Engineer: How does an antibody grip a site that mixes exposed hydrophobic side chains with charges of both signs? The target is ferrous iron transport protein A from the TACK group, possibly just one domain of it.

The target sequence: MVEEVVPLSTMPAGSKGIIEQLSGGVGLTRRLMEMGMTAGTQVEVIRNDMGPIVVKTRGITIAIGRGMANHILVRKIM

The starting antibody Fv: VH: EVQLQQSGAELVRPGASVKLSCTASGFISTATFAHWVKQRPEQGLEWIGRIYVSFGFIRYAPKFQDKATITADTSSNTAYLQLSSLTSEDTAVYYCTRSEGGRDRIFHYWGQGTTLTVSS VL: DIQMTQTTSSLSASLGDRVTISCRASQDISKYLNWYQQKPDGTVKLLIYYTNRLFSGVPSRFSGSGSGTDYSLTISNLEQEDIATYFCQQGDGYPWTFGGGTKVEIK

This is the structural model for those sequences.
Amino acid sequence: MVEEVVPLSTMPAGSKGIIEQLSGGVGLTRRLMEMGMTAGTQVEVIRNDMGPIVVKTRGITIAIGRGMANHILVRKIM
Amino acid sequence: EVQLQQSGAELVRPGASVKLSCTASGFISTATFAHWVKQRPEQGLEWIGRIYVSFGFIRYAPKFQDKATITADTSSNTAYLQLSSLTSEDTAVYYCTRSEGGRDRIFHYWGQGTTLTVSS
Amino acid sequence: DIQMTQTTSSLSASLGDRVTISCRASQDISKYLNWYQQKPDGTVKLLIYYTNRLFSGVPSRFSGSGSGTDYSLTISNLEQEDIATYFCQQGDGYPWTFGGGTKVEIK
């Protein structure tokens, strides 16, 4: 029950977690929040290979650039 | 397996600032947090805050938010604690610690401590 | 903030004794409770994490137990090198907080 906390950019497909923290300036943080990437939100990684990271959150599938995903800290559940 | 070497003791005057350092060596995971902990005899141990070293996610305890600034240099595996507007209440031993494997709840390794004395 | 209380600040025991150190949290911390040892020279080491899991290199005479708000550390066979101050720490909610410590001395 001692789970890892890692950037979204490092999470493999099929893994799930709760967003712990965002990083970066006000502009970047605002953009992440507008995409629904807010602390306390559950995310599931659908694809994480060579391109954008595809996640599912609250029933919506979105693609996040790898650079932006480095600014989302996630507490893994599974 | 991880060794933490802290900078030397400091004697400073009230109102000044100080920057303490902590360098890690040995087997360091990619998912590592550096924490700072303050120890005073009557106040025990107090967690100041932490940084996810490689990615710069920083969090402070509320009481230290306006006192402490935590930074890190990933290339040298060094974390820093800057304390501002020093008063006698800042006289303490300061420990750096590391959480490894992404396990931010646990202080796996500790440095030797740095004594800060704030004296007029 | 979650407050951690170690009611016993100091205790004395004989070599070979079983020693139990208590720690109480101000709310349920879901077994996110760690124990640290601080030697007289200031050296600090992790002993036990998540209530009862021994950290690498820690002697098996150390054990932990508890749930909810009540936790304990047990030294089954007190040795000379166990002279130290023992701190509990909760990892359930930021900010992380410590108990006040329990100093163990040899009679």
């Amino acid at each position: 029950m001692v789970e890892e906390v890692v950037p979204l950019s490092t999470m493999p497909a099929g893994s799930k977690g709760i967003i712990e923290q965002l990083s970066g300036g006000v502009g970047l943080t605002r953009r992440l929040m507008e995409m629904g990437m807010t602390a306390g939100t559950q995310v599931e990684v659908i694809r994480n290979d060579m391109g954008p990271i595809v996640v599912k959150t609250r029933g919506i599938t979105i693609a996040i650039g790898r650079g932006m995903a480095n600014h989302i800290l996630v507490r893994k559940i599974m | 397996e991880v060794q933490l070497q802290q900078s030397g003791a400091e004697l400073v005057r009230p109102g000044a600032s100080v920057k303490l350092s902590c360098t890690a060596s040995g087997f360091i995971s990619t998912a590592t947090f550096a924490h700072w902990v303050k120890q005073r005899p009557e106040q025990g141990l107090e967690w100041i805050g932490r940084i996810y070293v490689s990615f710069g996610f920083i969090r402070y305890a509320p009481k230290f938010q306006d006192k402490a600034t935590i930074t890190a240099d990933t290339s040298s595996n060094t974390a820093y604690l800057q304390l501002s507007s020093l008063t006698s209440e800042d006289t303490a031993v300061y420990y750096c610690t590391r959480s490894e494997g992404g396990r931010d709840r646990i202080f796996h390794y500790w440095g030797q401590g740095t004594t800060l004395t704030v004296s007029s | 903030d979650i407050q951690m209380t170690q009611t016993t600040s100091s205790l004395s025991a004989s070599l070979g004794d079983r020693v139990t150190i208590s720690c109480r949290a101000s709310q349920d911390i879901s077994k996110y409770l760690n124990w640290y040892q601080q030697k007289p020279d200031g050296t600090v080491k992790l002993l036990i994490y998540y209530t009862n899991r021994l950290f690498s290199g820690v002697p098996s005479r150390f054990s932990g137990s508890g749930s909810g708000t009540d936790y304990s550390l047990t030294i089954s066979n007190l040795e000379q090198e166990d002279i130290a101050t023992y701190f509990c720490q909760q990892g359930d909610g930021y900010p992380w907080t410590f108990g006040g410590g329990t100093k163990v001395e040899i009679k």

Analyst: It has to cover the nonpolar patches while giving nearby charges a partner or access to water. The site spans the target's N-terminal stretch, Glu20 to Ser23, and Asn70 to Arg75, with numbering sequential along each chain. All structures and binding changes here come from calculation, not experiment.

Engineer: The first round is heavy-chain F107M+H108K, in CDR-H3. What happens?

Analyst: Neither Phe107 nor His108 steadily touches the target, and predicted binding is essentially unchanged. The replacements make no steady contact either. Elsewhere, heavy-chain Asp104 settles against target Val5 and away from Glu20, while light-chain Tyr32 loses its hydrogen bond to target Glu3. These shifts may cancel. The starting sequence remains the working design.

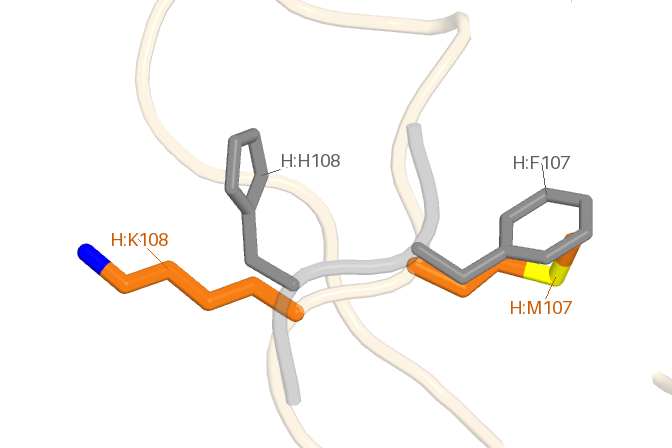
Heavy-chain F107M+H108K, with no target residue near enough to draw; close-ups show old side chains gray, new ones orange and target residues blue. The close-ups each come from a single predicted structure, whose polar contacts are dashed; some don't hold up in repeat predictions, and the text doesn't count them.

Engineer: What about heavy-chain V53P+light-chain N52S?

Analyst: Val53 in CDR-H2 and Asn52 in CDR-L2 both lack steady target contacts. The pair is favored by the calculation and enters the working design. The new residues stay off the target too, but heavy-chain Phe33 now reaches target Leu73. Heavy-chain Phe55 leaves target Pro7 for His71, and its backbone hydrogen-bonds to Ser23. Proline may restrain CDR-H2 in a useful shape, though neither substitution can be credited alone.

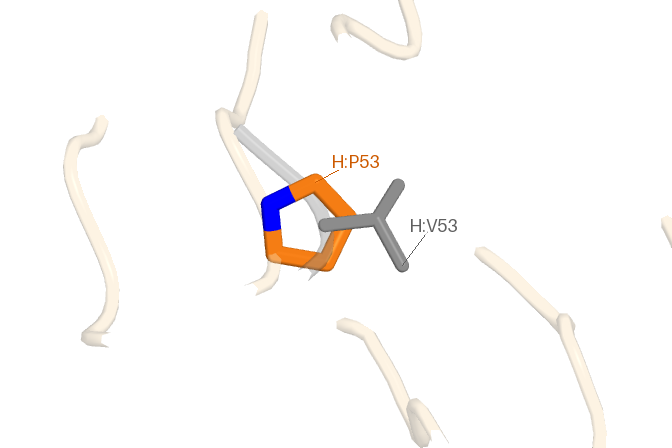
Heavy-chain V53P, with no target residue within drawing range.

Engineer: And heavy-chain A31S+G102T?

Analyst: Ala31 in CDR-H1 has no steady contact, while Gly102 in CDR-H3 forms a backbone-to-backbone hydrogen bond with target Val5. The result is a large predicted loss. Thr102 keeps that bond, adds another and touches target Val5 and Val6, while Ser31 stays clear. However, the contacts heavy-chain Phe33 and Phe55 just gained disappear. Added bulk may shift the whole fit, so the pair is dropped.

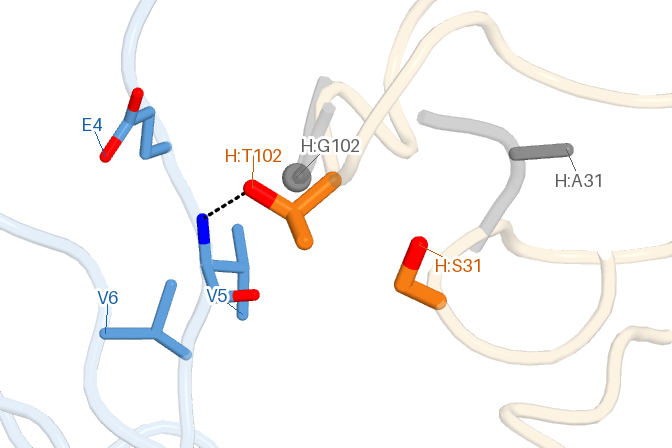
Heavy-chain G102T+A31S, with target Glu4, Val5 and Val6.

Engineer: How does light-chain R53S fare?

Analyst: Arg53 in CDR-L2 rests against target Met1. The predicted effect is positive, and Ser53 joins the working design. Serine has no steady target contact, so no new interaction explains the gain. Perhaps a long, positive side chain is costly to hold beside a nonpolar residue at the target's N-terminus.

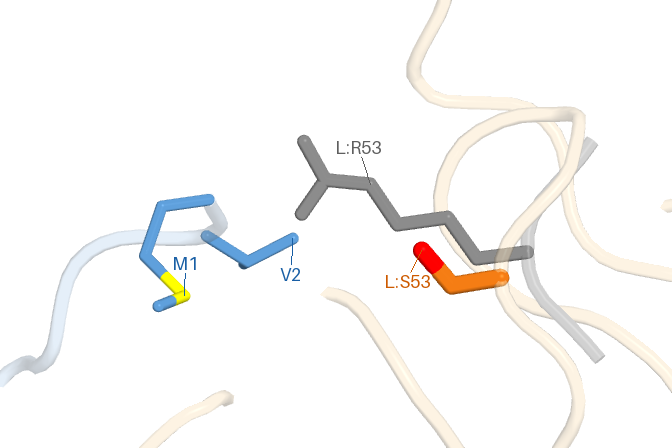
Light-chain R53S, with target Met1 and Val2.

Engineer: Next is heavy-chain I58Q+R59T, in CDR-H2.

Analyst: The Ile58 backbone hydrogen-bonds to target Gln21, and Arg59 forms a salt bridge with target Glu20. The calculation strongly disfavors the pair, and it is set aside. Gln58 preserves the backbone bond, Thr59 hydrogen-bonds to target Gln21, and light-chain Tyr94 to target Glu20. The salt bridge is gone, and neutral hydrogen bonds may be a poor exchange for it.

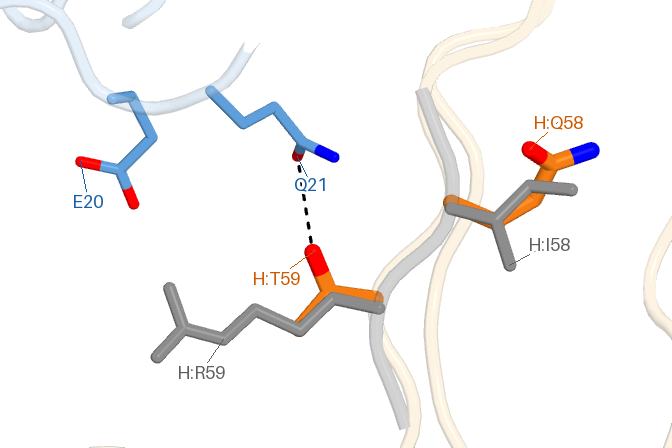
Heavy-chain I58Q+R59T, with target Glu20 and Gln21.

Engineer: What does heavy-chain F33Y do?

Analyst: Phe33 in CDR-H1 lies against target Val5 and Leu73. Adding the hydroxyl brings a large predicted loss, so phenylalanine stays. The variant has no reliable modelled placement, leaving its contacts unknown. Plausibly, this hydrophobic patch offers a hydroxyl neither room nor a partner to replace water.

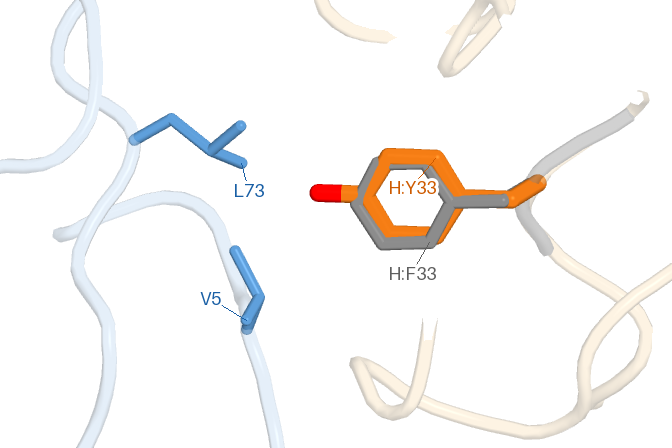
Heavy-chain F33Y laid onto the working design's pose, with target Val5 and Leu73.

Engineer: Then heavy-chain R50G+R103K?

Analyst: Arg50 in CDR-H2 hydrogen-bonds to target Gln21. Arg103 in CDR-H3 touches target Val2 and forms a salt bridge with Glu4. The predicted effect is strongly negative, and both arginines stay. No dependable pose emerges. Glycine removes a hydrogen-bonding side chain, and lysine keeps the charge but not arginine's flat guanidinium group; either could be responsible.

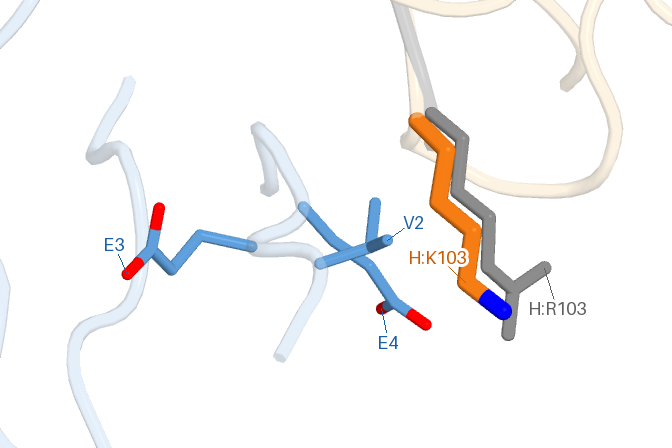
Heavy-chain R103K, with target Val2, Glu3 and Glu4.

Engineer: What follows from heavy-chain I106V?

Analyst: Ile106 in CDR-H3 contacts target Val2. Valine is disfavored by the calculation and is not kept. It no longer reaches Val2 steadily, and light-chain Tyr50 loses hold of that residue too. Isoleucine's extra carbon appears to hold a small hydrophobic cluster together.

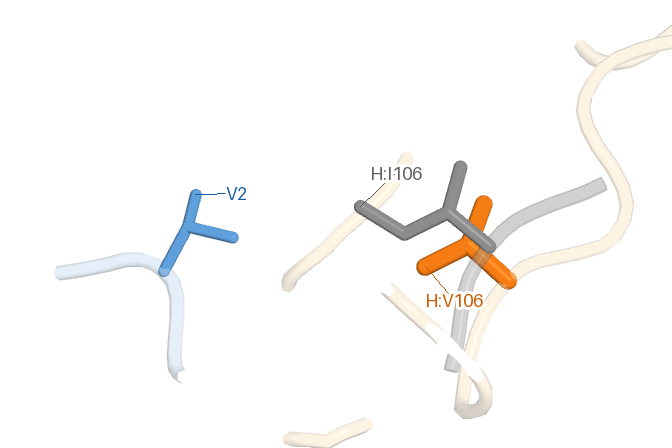
Heavy-chain I106V, with target Val2.

Engineer: And heavy-chain R103G by itself?

Analyst: This removes the side chain spanning target Val2 and Glu4. A large predicted loss follows, with no trustworthy pose, so Arg103 is retained. Position 103 therefore matters on its own, probably through packing and charge pairing, although glycine could also loosen the loop.

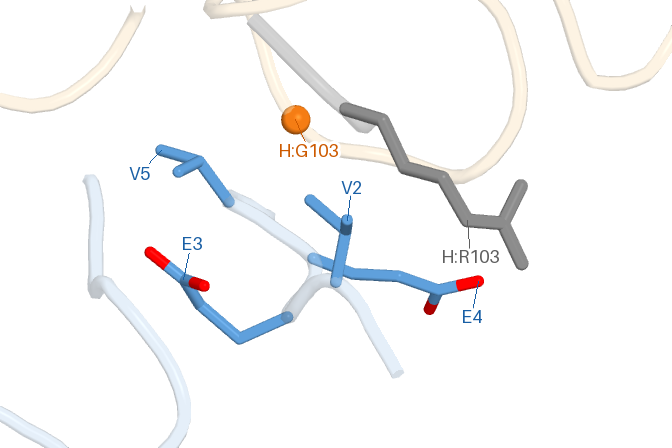
Heavy-chain R103G laid onto the working design's pose, with target Val2, Glu3, Glu4 and Val5.

Engineer: How about heavy-chain F57W+R59N?

Analyst: Phe57 in CDR-H2 nestles between target Gln21 to Ser23 and His71 to Leu73, while Arg59 pairs with target Glu20. This combination is heavily disfavored by the calculation and is discarded. The complex cannot be modelled with confidence. Tryptophan may be too bulky, and asparagine cannot form the salt bridge, but their effects are not separable.

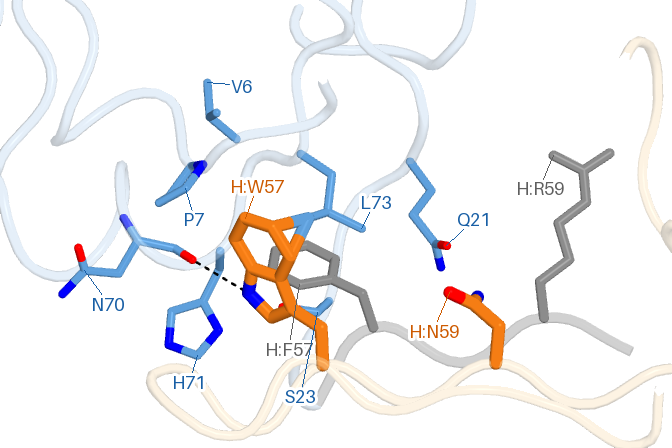
Heavy-chain F57W+R59N, with target residues including Gln21, Ser23, His71 and Leu73.

Engineer: What about heavy-chain D104Q+light-chain Y94R?

Analyst: Asp104 in CDR-H3 forms a salt bridge with target Arg75 but sits near the like-charged Glu20. Tyr94 in CDR-L3 only grazes both. The predicted loss is large, and neither substitution is adopted. Gln104 touches target Val5 and hydrogen-bonds to Glu20, while Arg94 takes over the Glu20 salt bridge from heavy-chain Arg59. Target Arg75 loses its acidic partner, which may outweigh the relief of repulsion.

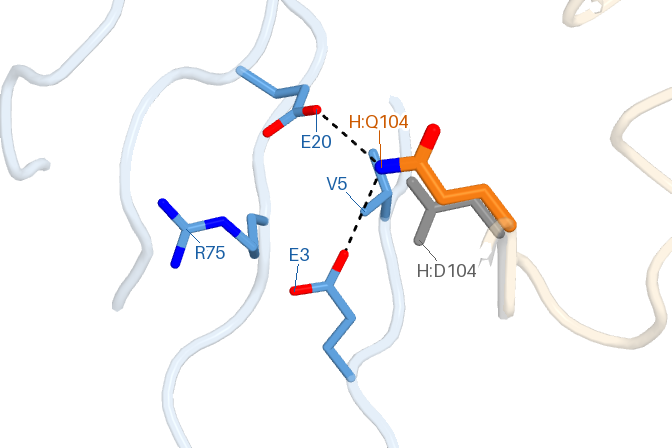
Heavy-chain D104Q, with target Glu3, Val5, Glu20 and Arg75.

Engineer: And heavy-chain G56L+light-chain Y94E?

Analyst: Gly56 in CDR-H2 brushes target Ser23, and Tyr94 borders target Glu20 and Arg75. The predicted effect is sharply negative, so the working design stands. Leu56 still only skims Ser23, and Glu94 places negative charge beside Glu20, though heavy-chain Arg59 gains a hydrogen bond to that target residue's backbone. Repulsion is one possible cause; strain from replacing a loop glycine is another.

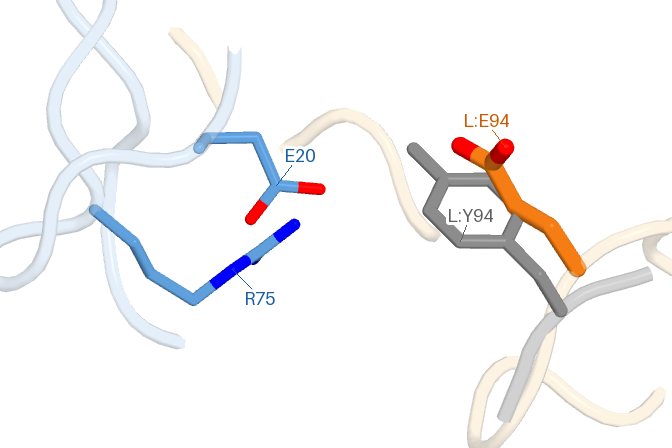
Light-chain Y94E, with target Glu20 and Arg75.

Engineer: What happens with heavy-chain F57T?

Analyst: It replaces the ring lying between the target stretches around Leu22 and Ile72. The calculation strongly disfavors it, and Phe57 stays. No reliable pose is found. Threonine is probably too small and polar to fill that space. Alongside the paired tryptophan result, this suggests that the site suits phenylalanine's size.

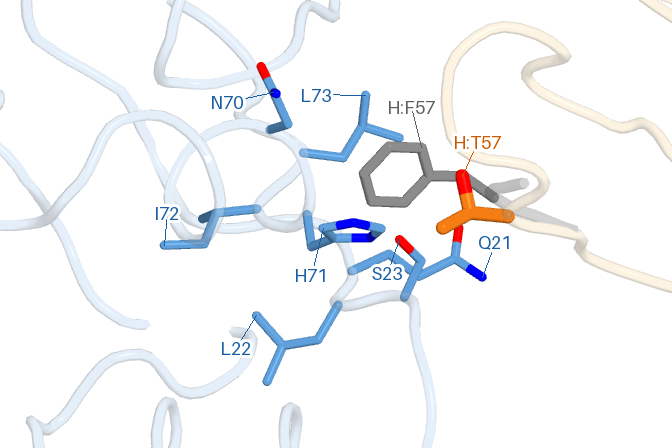
Heavy-chain F57T laid onto the working design's pose, with target Gln21 to Ser23 and Asn70 to Leu73.

Engineer: And light-chain Y50F?

Analyst: Tyr50 in CDR-L2 leans on target Val2. The predicted effect is neutral, so the working design keeps tyrosine. Phe50 makes the same contact, suggesting that the ring does the work and the hydroxyl is dispensable.

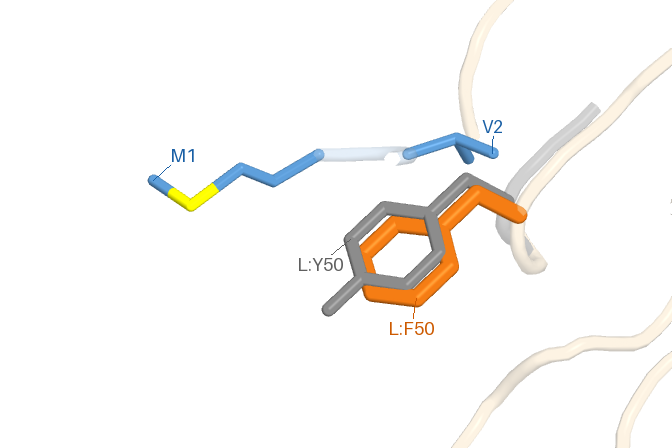
Light-chain Y50F, with target Met1 and Val2.

Engineer: What of light-chain Y49T+Y94L?

Analyst: Framework Tyr49 lightly touches target Val2, and Tyr94 lies at the edge of target Glu20 and Arg75. The pair gives a large predicted loss and is left out. Thr49 has no steady contact, and Leu94 just grazes Glu20. Heavy-chain Ile106 and light-chain Tyr50 both lose target Val2, while heavy-chain Arg50 pairs with target Glu20 but also nears Arg75. The tyrosines may position their neighbors despite touching little themselves.

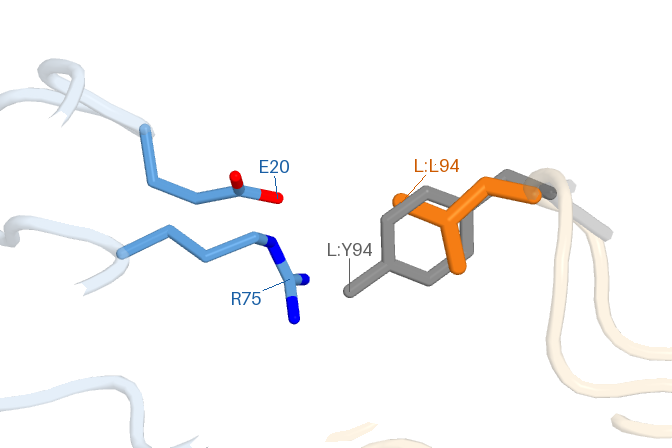
Light-chain Y94L, with target Glu20 and Arg75.

Engineer: Which design comes out best overall?

Analyst: The one carrying heavy-chain V53P+light-chain N52S+light-chain R53S. It shows a large predicted gain over the start and a confidently modelled interface, although none of its new side chains steadily touches the target.

Its sequence: VH: EVQLQQSGAELVRPGASVKLSCTASGFISTATFAHWVKQRPEQGLEWIGRIYPSFGFIRYAPKFQDKATITADTSSNTAYLQLSSLTSEDTAVYYCTRSEGGRDRIFHYWGQGTTLTVSS VL: DIQMTQTTSSLSASLGDRVTISCRASQDISKYLNWYQQKPDGTVKLLIYYTSSLFSGVPSRFSGSGSGTDYSLTISNLEQEDIATYFCQQGDGYPWTFGGGTKVEIK

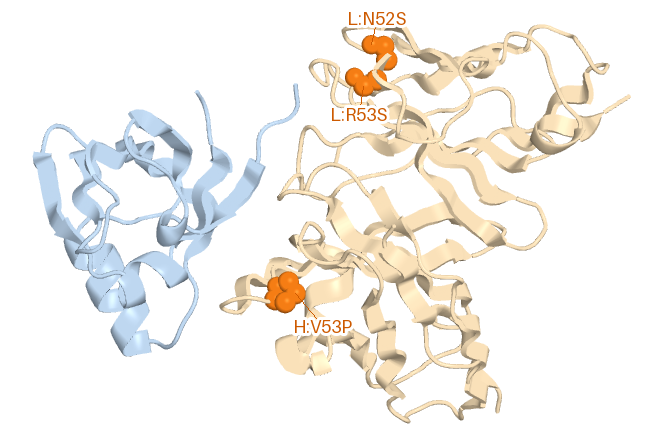
The final complex, with the target pale blue, the binder pale orange and side chains that differ from the start as orange spheres.

Engineer: So what does this target want from a binder?

Analyst: The predictions favor phenylalanine at heavy-chain 33, against target Val5 and Leu73, and at heavy-chain 57, between the stretches around target Leu22 and Ile72. Around target Val2, they favor heavy-chain Ile106 and an aromatic ring at light-chain 50, with a small serine over arginine at light-chain 53. Heavy-chain Arg103 is favored for spanning target Val2 and Glu4.

Paired substitutions give weaker support to heavy-chain Arg59 facing target Glu20, Asp104 facing target Arg75, and Arg50 bonding to target Gln21. The same caveat covers heavy-chain Pro53, Gly56 and Gly102, and light-chain Tyr49, Ser52 and Tyr94.

The predictions argue against adding a hydroxyl at heavy-chain 33, shrinking heavy-chain 57, 103 or 106, and, less certainly, trading salt bridges for neutral hydrogen bonds or adding bulk at those loop glycines.